# Minibinder variants against protein-glutamate methylesterase

The target was protein-glutamate methylesterase from Bacteroidota.

Target sequence: MRESIELIVIGGSAGAFLPVLDIVRSLPKGFKYPILIVLHRKYSSQYDLDKLLSEQSDVKIKEINDKERIEPGIAYLCPPDYHVLIEKEKIFSLDKSETLWYSRPSIDVAFESAIDVYGKKILGILLSGANRDGADGLLALKEIGGKTIVQDLQEAKFNAMPSAAISQAAQTMILTIEQIKEYLVILSANG

Starting binder: MLLSEEEAEIRLRFVRRLARRASRRGASPRFKRFVERVLARFARRVASRYDRDIERLYRLVRR

In silico complex, binder last:
């Protein structure tokens, strides 16, 4: 019996912004999976990141509001300076508790809370980044039978993040951004 | 399926770190409950091998 994906979680930090843009821009019209994008980023009053990404994508992209319901086919961007938790009713919660790995949002926090609700029906993707945030959450997903991808180490601008994930979970898929784009197109076509 | 000893040690290091963050004064009740759920998942994956560690971490989170 084939396990279906119900949520995609993409994490990254240094060097991940352009890869995320590239991935989101490649998603076909009618892409049906909700996507949670967890980037270590600073607040900026100069632009709305979700509007910037939306202008170049066929998929709706929006920044998460507290207590928002998770809907299919929307790419959700974690706001800076909050952890994002997923509640059992498939609702986002924004939380200002202490940083993990010097960051809010933390990729590990997002993965762990997503697992509480979606179990192994998560596709976890970890991209370029300068610290190990996300590696433990990706491992937790792999251990329960979820699907996991890390960005190719030679492609990633900062490979500390995907390297940490690989060193803990040797059986994760290691893909370039082009291969991730292809995987998501195939996933959408088969789902 | 239960974690191997190597896998369990890796997970223990992480859940311990998470519990320490949840014991800080800035941790919300929602975040503490989240961490308790992570501890519960770890406990199920290691059965009784780490009972003392897990009990200690629950006490830390609940302070």
């Amino acid at each position: 019996m084939r396990e279906s994906i119900e949520l995609i979680v993409i994490g990254g930090s240094a060097g991940a912004f352009l890869p995320v843009l590239d991935i989101v821009r490649s998603l076909p019209k009618g892409f049906k999976y909700p996507i949670l994008i967890v980037l270590h980023r600073k607040y900026s009053s100069q632009y709305d990141l979700d509007k910037l990404l939306s202008e170049q994508s066929d998929v709706k992209i929006k920044e998460i509001n507290d207590k928002e319901r998770i809907e299919p086919g929307i790419a959700y961007l974690c706001p800076p300076d909050y952890h994002v938790l997923i509640e059992k009713e498939k609702i986002f919660s924004l939380d200002k508790s202490e940083t993990l790995w010097y960051s809010r949002p933390s990729i590990d926090v997002a993965f762990e809370s997503a697992i509480d609700v979606y179990g192994k029906k998560i596709l976890g993707i970890l991209l370029s980044g300068a610290n190990r945030d996300g590696a433990d959450g990706l491992l937790a997903l792999k251990e329960i039978g979820g699907k996991t991808i890390v960005q190719d180490l030679q492609e990633a601008k900062f490979n500390a993040m995907p390297s940490a994930a690989i060193s803990q979970a040797a059986q994760t898929m290691i893909l370039t951004i082009e291969q991730i784009k292809e995987y998501l197109v195939i996933l959408s076509a088969n789902g | 399926m239960l974690l191997s000893e190597e896998e369990a040690e890796i997970r223990l290091r992480f859940v311990r770190r998470l519990a320490r963050r949840a014991s800080r004064r800035g941790a919300s009740p929602r975040f503490k409950r989240f961490v308790e759920r992570v501890l519960a998942r770890f406990a199920r994956r290691v059965a009784s091998r780490y009972d003392r560690d897990i009990e200690r971490l629950y006490r830390l989170v609940r302070r």

All structures and binding outcomes described here were predicted by computation, and none was measured.

## The binder's loop and flanking helices

The first variant carried G26S, at a loop glycine that only grazed the target's Lys96, Ser97 and Glu98. It was a better predicted binder and became the best design so far. Ser26 itself made little contact, but the salt bridge to the target's Glu98 passed from the binder's Arg21 to its Arg24. Serine, being less flexible than glycine, may have steadied the loop.

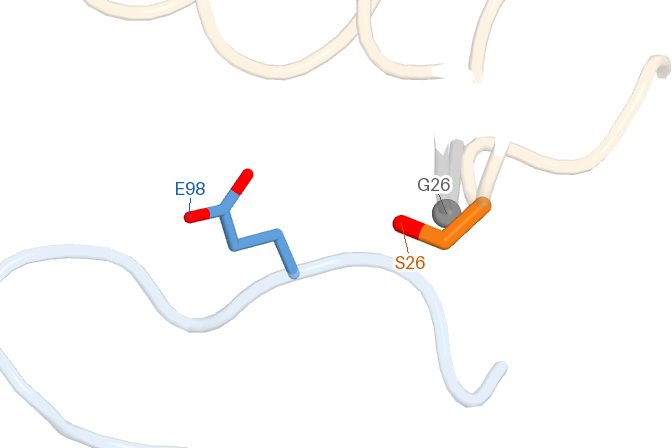
G26S beside the target's Glu98, with the old residue in gray, the new one in orange and the target in blue. The close-ups each come from a single predicted structure, whose polar contacts are dashed; only those that persist from model to model count as bonds in the text.

F14N replaced a ring in the binder's first helix that lay against the target's Leu100, Asp108, Glu112 and Asp136. The result was a poorer predicted binder, and Phe14 stayed. Asn14 reached only Asp136, and the lost packing probably outweighed a new salt bridge from the binder's Arg17 to that aspartate.

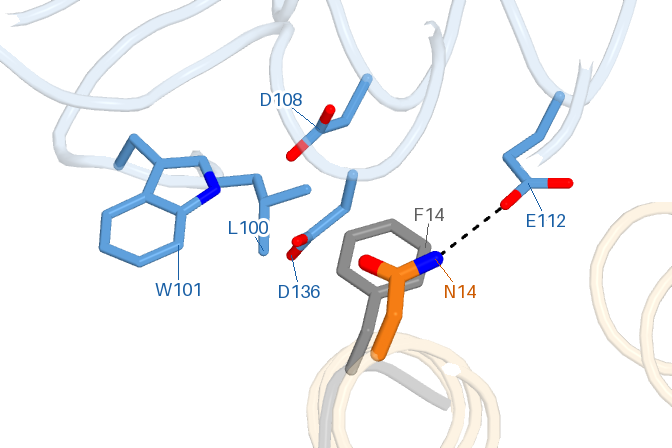
F14N among the target's Leu100, Asp108, Glu112 and Asp136.

In the second helix, R41Y replaced an arginine that formed salt bridges with the target's Glu112 and Asp116, hydrogen-bonded to the Glu112 backbone and touched Ile115. This variant was a far poorer predicted binder and was dropped. Tyr41 made no lasting contact and the binder sat differently, suggesting that arginine had anchored it to this acidic patch.

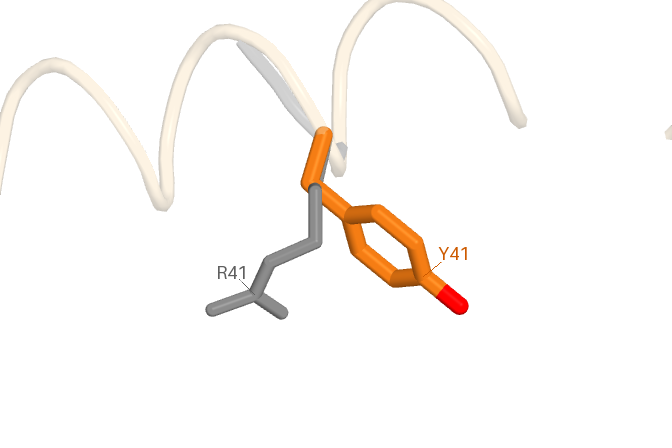
R41Y, with the earlier binder laid onto the variant's pose and no target residue near enough to draw.

The next variant combined F14Y, R37L and R45P. Phe14 covered the target's surface from Leu100 across to Asp136, Arg37 paired with the target's Asp116, and Arg45 brushed its Glu143 and Ile144. Together the swaps made a far poorer predicted binder, and none was kept. The binder could not be placed reliably. Proline may have disrupted the second helix, and leucine could not supply a salt bridge, but no cause was isolated.

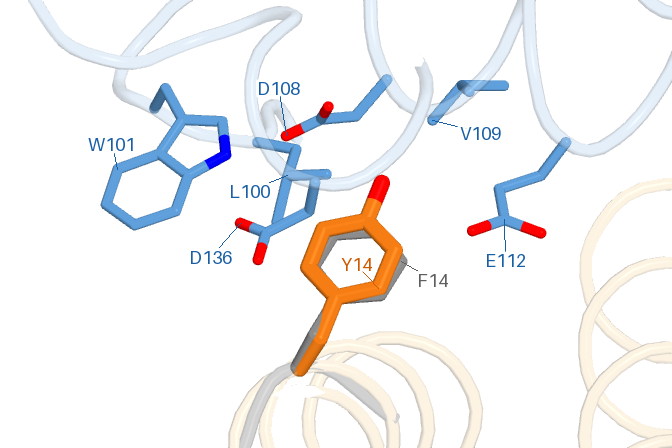
F14Y laid onto the earlier design's pose, near the target's Leu100, Asp108, Glu112 and Asp136.

R11L, F14H and D51A came together. Arg11 formed a salt bridge with the target's Glu112, which the binder's Phe14 also touched, while Asp51 in the third helix had no steady partner. A better predicted binder resulted, and all three swaps were carried forward.

Leu11 settled against the target's Leu139 and Ala140. His14 kept a ring against the target's Asp108, Glu112 and Asp136 and added a hydrogen bond to Glu112. Elsewhere, the binder's Ile10 reached Leu139, and its Arg17 and Arg30 gained salt bridges to the target's Asp136 and Asp95, although its Ser28 lost a hydrogen bond to the target's Ser97. Leucine plausibly suited the nonpolar patch and histidine the acidic one, but the credit could not be divided.

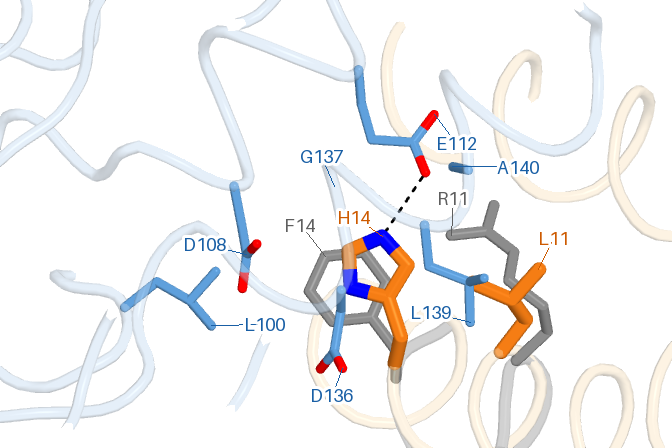
F14H and R11L with the target's Asp108, Glu112, Asp136, Leu139 and Ala140.

## Along the helical faces

Another variant carried E7I, I10K and F34I. Glu7 paired with the target's Lys142 while lying close to the like-charged Glu143, and Ile10 touched the target's Leu139 and Gln168. Phe34 rested on the target's Leu85, Val109, Glu112 and Ser113. This was a far poorer predicted binder than the best design so far and was set aside. No dependable arrangement emerged. Placing a charge beside Leu139 or removing the broad ring could each have been responsible.

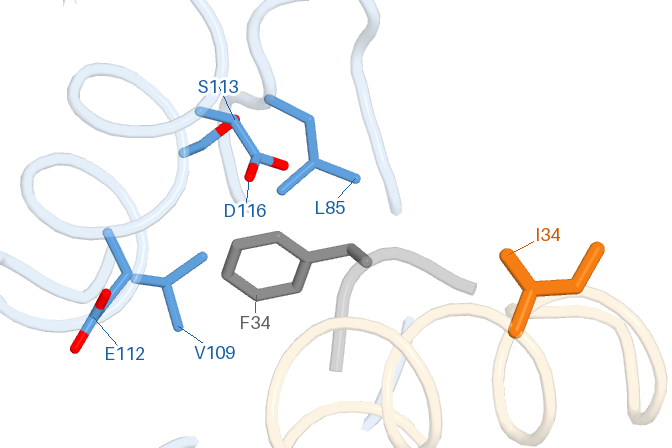
F34I laid onto the earlier design's pose, with the target's Leu85, Val109, Glu112 and Ser113.

L11M and R17I both lay in the first helix. Leu11 touched the target's Leu139 and Ala140, while Arg17 ran along its Leu100 and Trp101 and paired with Asp136. The two swaps gave a far poorer predicted binder and were discarded. Met11 touched only Leu139, and Ile17 kept the packing without the salt bridge. The binder's Arg21 also lost its packing against the target's Glu98, and its Arg30 lost the bridge to Asp95. Reduced charge pairing was a likely contributor, though neither swap was tried alone.

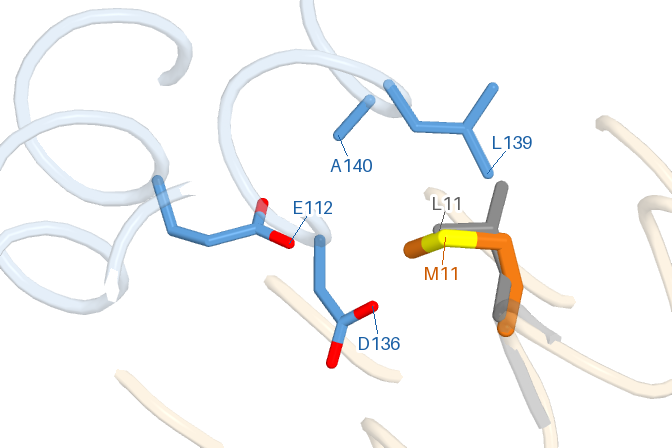
L11M near the target's Glu112, Asp136, Leu139 and Ala140.

E7A, L11R and R21I followed. Glu7 lay by the target's Lys142 and Glu143, and Leu11 by its Leu139 and Ala140. Arg21 touched the target's Glu98 and hydrogen-bonded to the Thr99 backbone. The variant was about as good a predicted binder, so the best design so far stood.

Ala7 scarcely reached the target's Glu143, Arg11 regained its bridge to Glu112, and Ile21 lay against Glu98 and Leu100. The binder's Ile10 lost contact with the target's Leu139, and its Arg30 lost the bridge to Asp95. Gains and losses may have cancelled.

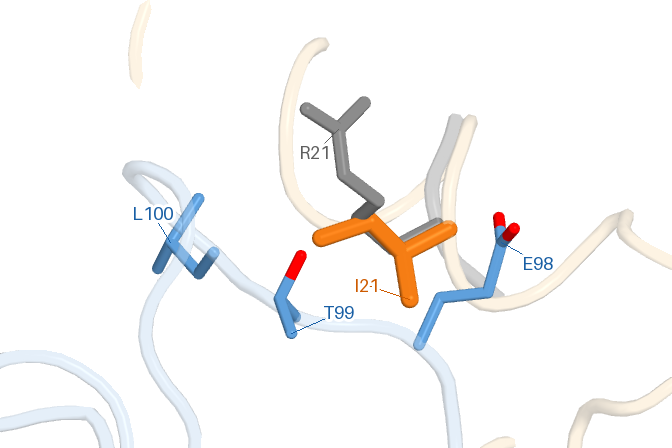
R21I beside the target's Glu98, Thr99 and Leu100.

## The binder's second helix

R30Q and R41K changed two arginines. Arg30 formed salt bridges with the target's Glu87 and Asp95, hydrogen-bonded to the Leu94 backbone, touched Leu85 and Ser93, and sat near the like-charged Lys67. Arg41 held the target's Glu112, Ile115 and Asp116. The outcome was a far poorer predicted binder, which was not kept.

Gln30 touched Leu85 and hydrogen-bonded to Glu87 and Ser93, but had no charge to pair. Lys41 retained Ile115 and the Glu112 bridge while losing Asp116 and the backbone bond. Arginine's broad, charged tip can engage several oxygens at once, which probably mattered at one or both positions.

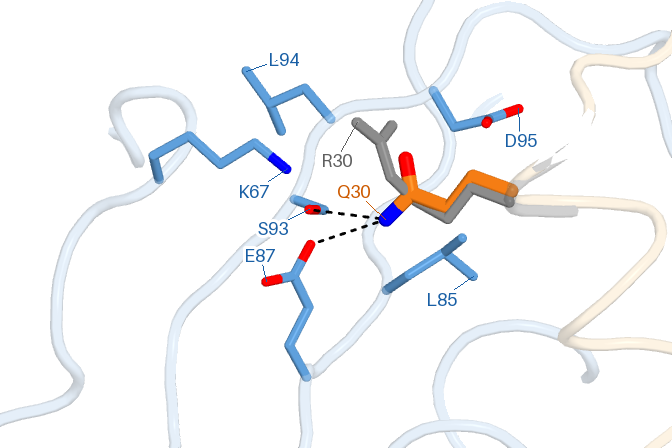
R30Q among the target's Lys67, Leu85, Glu87, Ser93, Leu94 and Asp95.

L3R was paired with F31I. Leu3 leaned on the target's Glu143, and Phe31 on its Asp95, Ser97 and Val109. A far poorer predicted binder came of this, and both swaps were dropped. Arg3 only skimmed Glu143, which the binder's Leu2 now touched. Ile31 gained the target's Leu85 but lost Val109, and the binder's Arg17 and Arg21 lost some contacts with the target's loop from Glu98 to Leu100. The shorter side chain at position 31 may have altered how the binder sat.

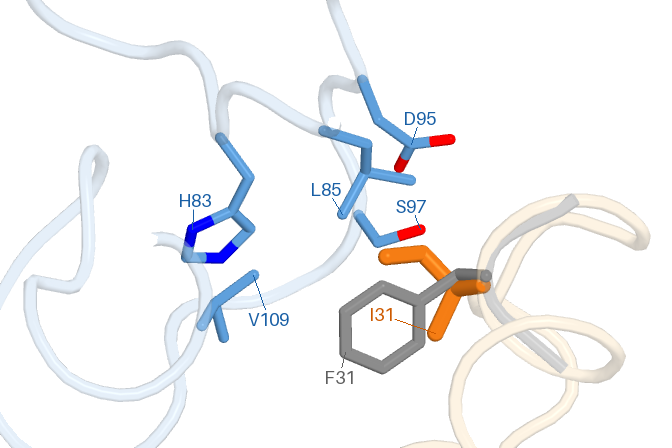
F31I with the target's His83, Leu85, Asp95, Ser97 and Val109.

Next came S28N with R41M. Ser28 hydrogen-bonded to the target's Asp95 and Ser97, and Arg41 bridged its Glu112 and Asp116. The variant proved a far poorer predicted binder and was abandoned. Its position on the target was uncertain. Methionine's lack of charge was a plausible cause, although Asn28 could also have disturbed the loop.

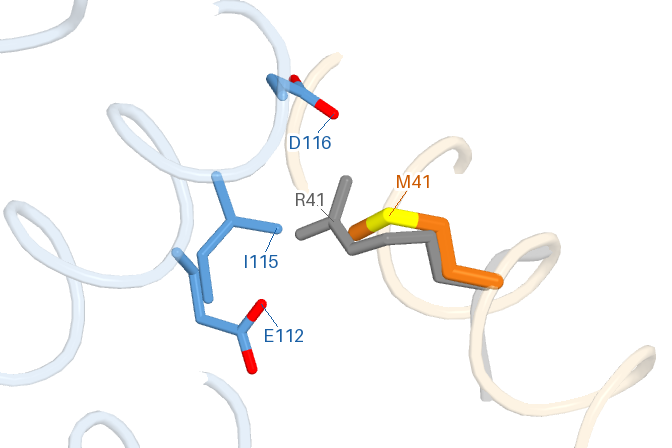
R41M laid onto the earlier design's pose, by the target's Glu112, Ile115 and Asp116.

F31V, on its own, replaced the ring lying against the target's Asp95, Ser97 and Val109. It made a far poorer predicted binder, so Phe31 remained. The binder found no convincing placement. Taken with the Ile31 variant, this suggested that smaller, branched side chains could not fill the ring's space.

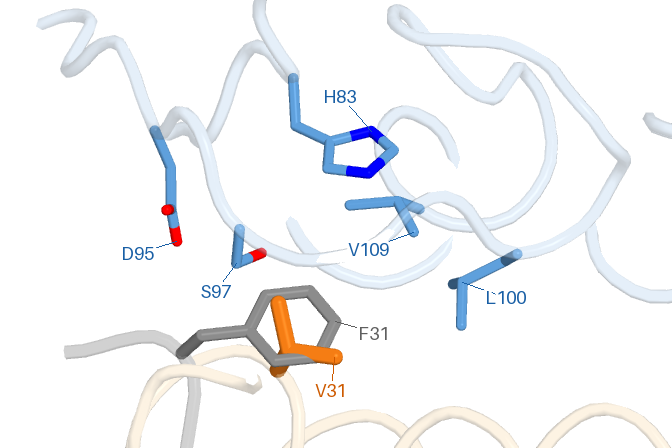
F31V near the target's His83, Asp95, Ser97, Leu100 and Val109.

## The rim of the interface

E7V and R24K were tried together. Glu7 paired with the target's Lys142 but pressed against the like-charged Glu143, and Arg24 formed a salt bridge with the target's Glu98. This variant was a better predicted binder and became the best design so far.

Val7 nestled against the target's Leu139 and Glu143, while Lys24 touched Glu98 without a salt bridge. The binder's Arg21 gained contact with the target's Leu100, and its Ser28 recovered a hydrogen bond to Ser97. Trading charge repulsion for nonpolar packing at position 7 may have helped, but neither swap was isolated.

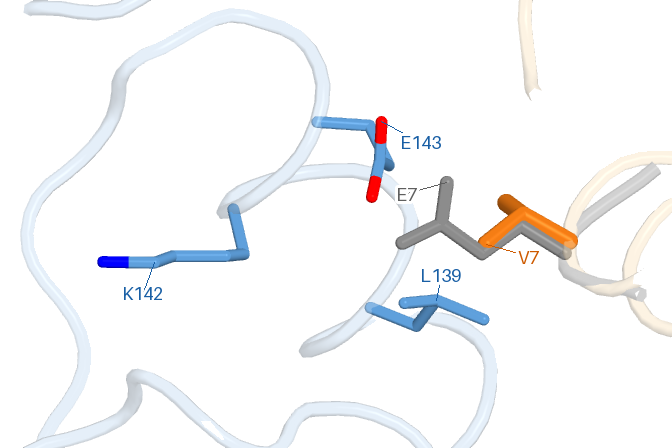
E7V beside the target's Leu139, Lys142 and Glu143.

S26A removed the hydroxyl of a loop serine that by now hydrogen-bonded to the target's Glu98. The alanine version was a far poorer predicted binder, and Ser26 was retained. No reliable complex was obtained. Since serine outdid both glycine and alanine, its hydroxyl probably helped to hold the loop against the target.

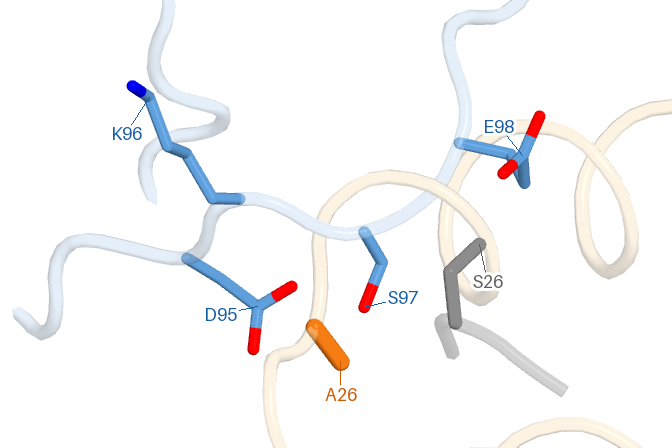
S26A laid onto the earlier design's pose, with the target's Asp95, Lys96, Ser97 and Glu98.

R33E reversed the charge of a second-helix residue that had no lasting contact with the target. It was neither a clearly better nor a clearly poorer predicted binder, and was not adopted. Glu33 found no steady partner either, which likely explained why the charge mattered so little.

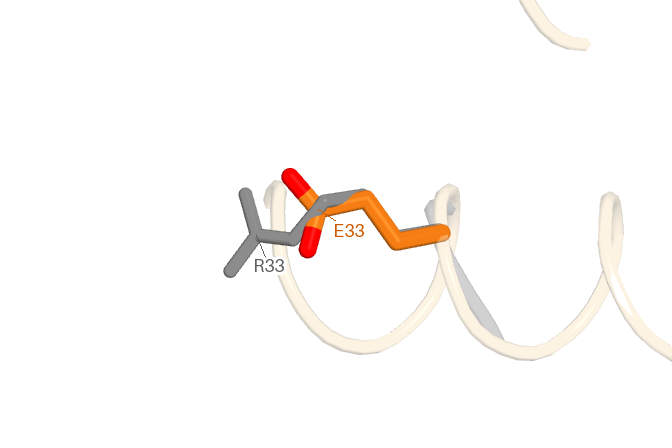
R33E, with no target residue close enough to be drawn.

## The whole interface

The best design overall carried E7V, R11L, F14H, R24K, G26S and D51A. It was a far better predicted binder than the starting design, and its interface was modelled with confidence.

Final binder: MLLSEEVAEILLRHVRRLARRASKRSASPRFKRFVERVLARFARRVASRYARDIERLYRLVRR

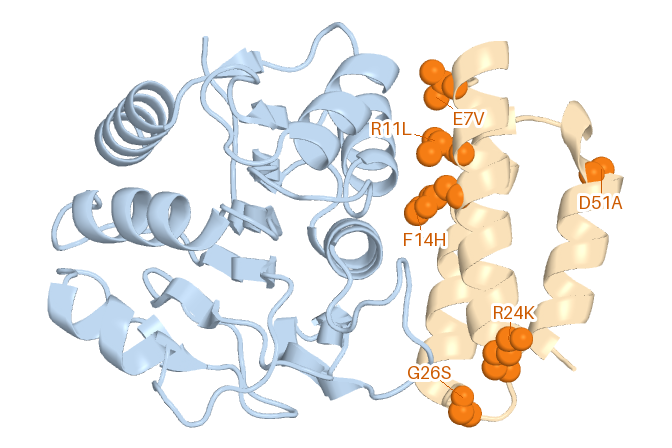
The final complex, with the target in pale blue, the binder in pale orange and side chains that differ from the start as orange spheres.

The predictions favored arginines facing the target's acidic residues: binder Arg41 at Glu112 and Asp116, Arg30 at Glu87 and Asp95, Arg17 at Asp136, and Arg37 at Asp116. Of these, only Arg41 was tested alone. They also favored keeping the binder's Phe31 and, less certainly, Phe34 over the target's Val109, with small hydrogen-bonding serines at binder positions 26 and 28 facing the target's Asp95 to Glu98 stretch.

In the binder's first helix, the favored combination placed nonpolar Val7, Ile10 and Leu11 around the target's Leu139, with a ring at position 14, where histidine also supplied a hydrogen bond. The predictions argued against shrinking the rings at positions 14 and 31, removing the Ser26 hydroxyl or replacing Arg41, whereas a charge reversal at position 33, off the contact surface, was tolerated.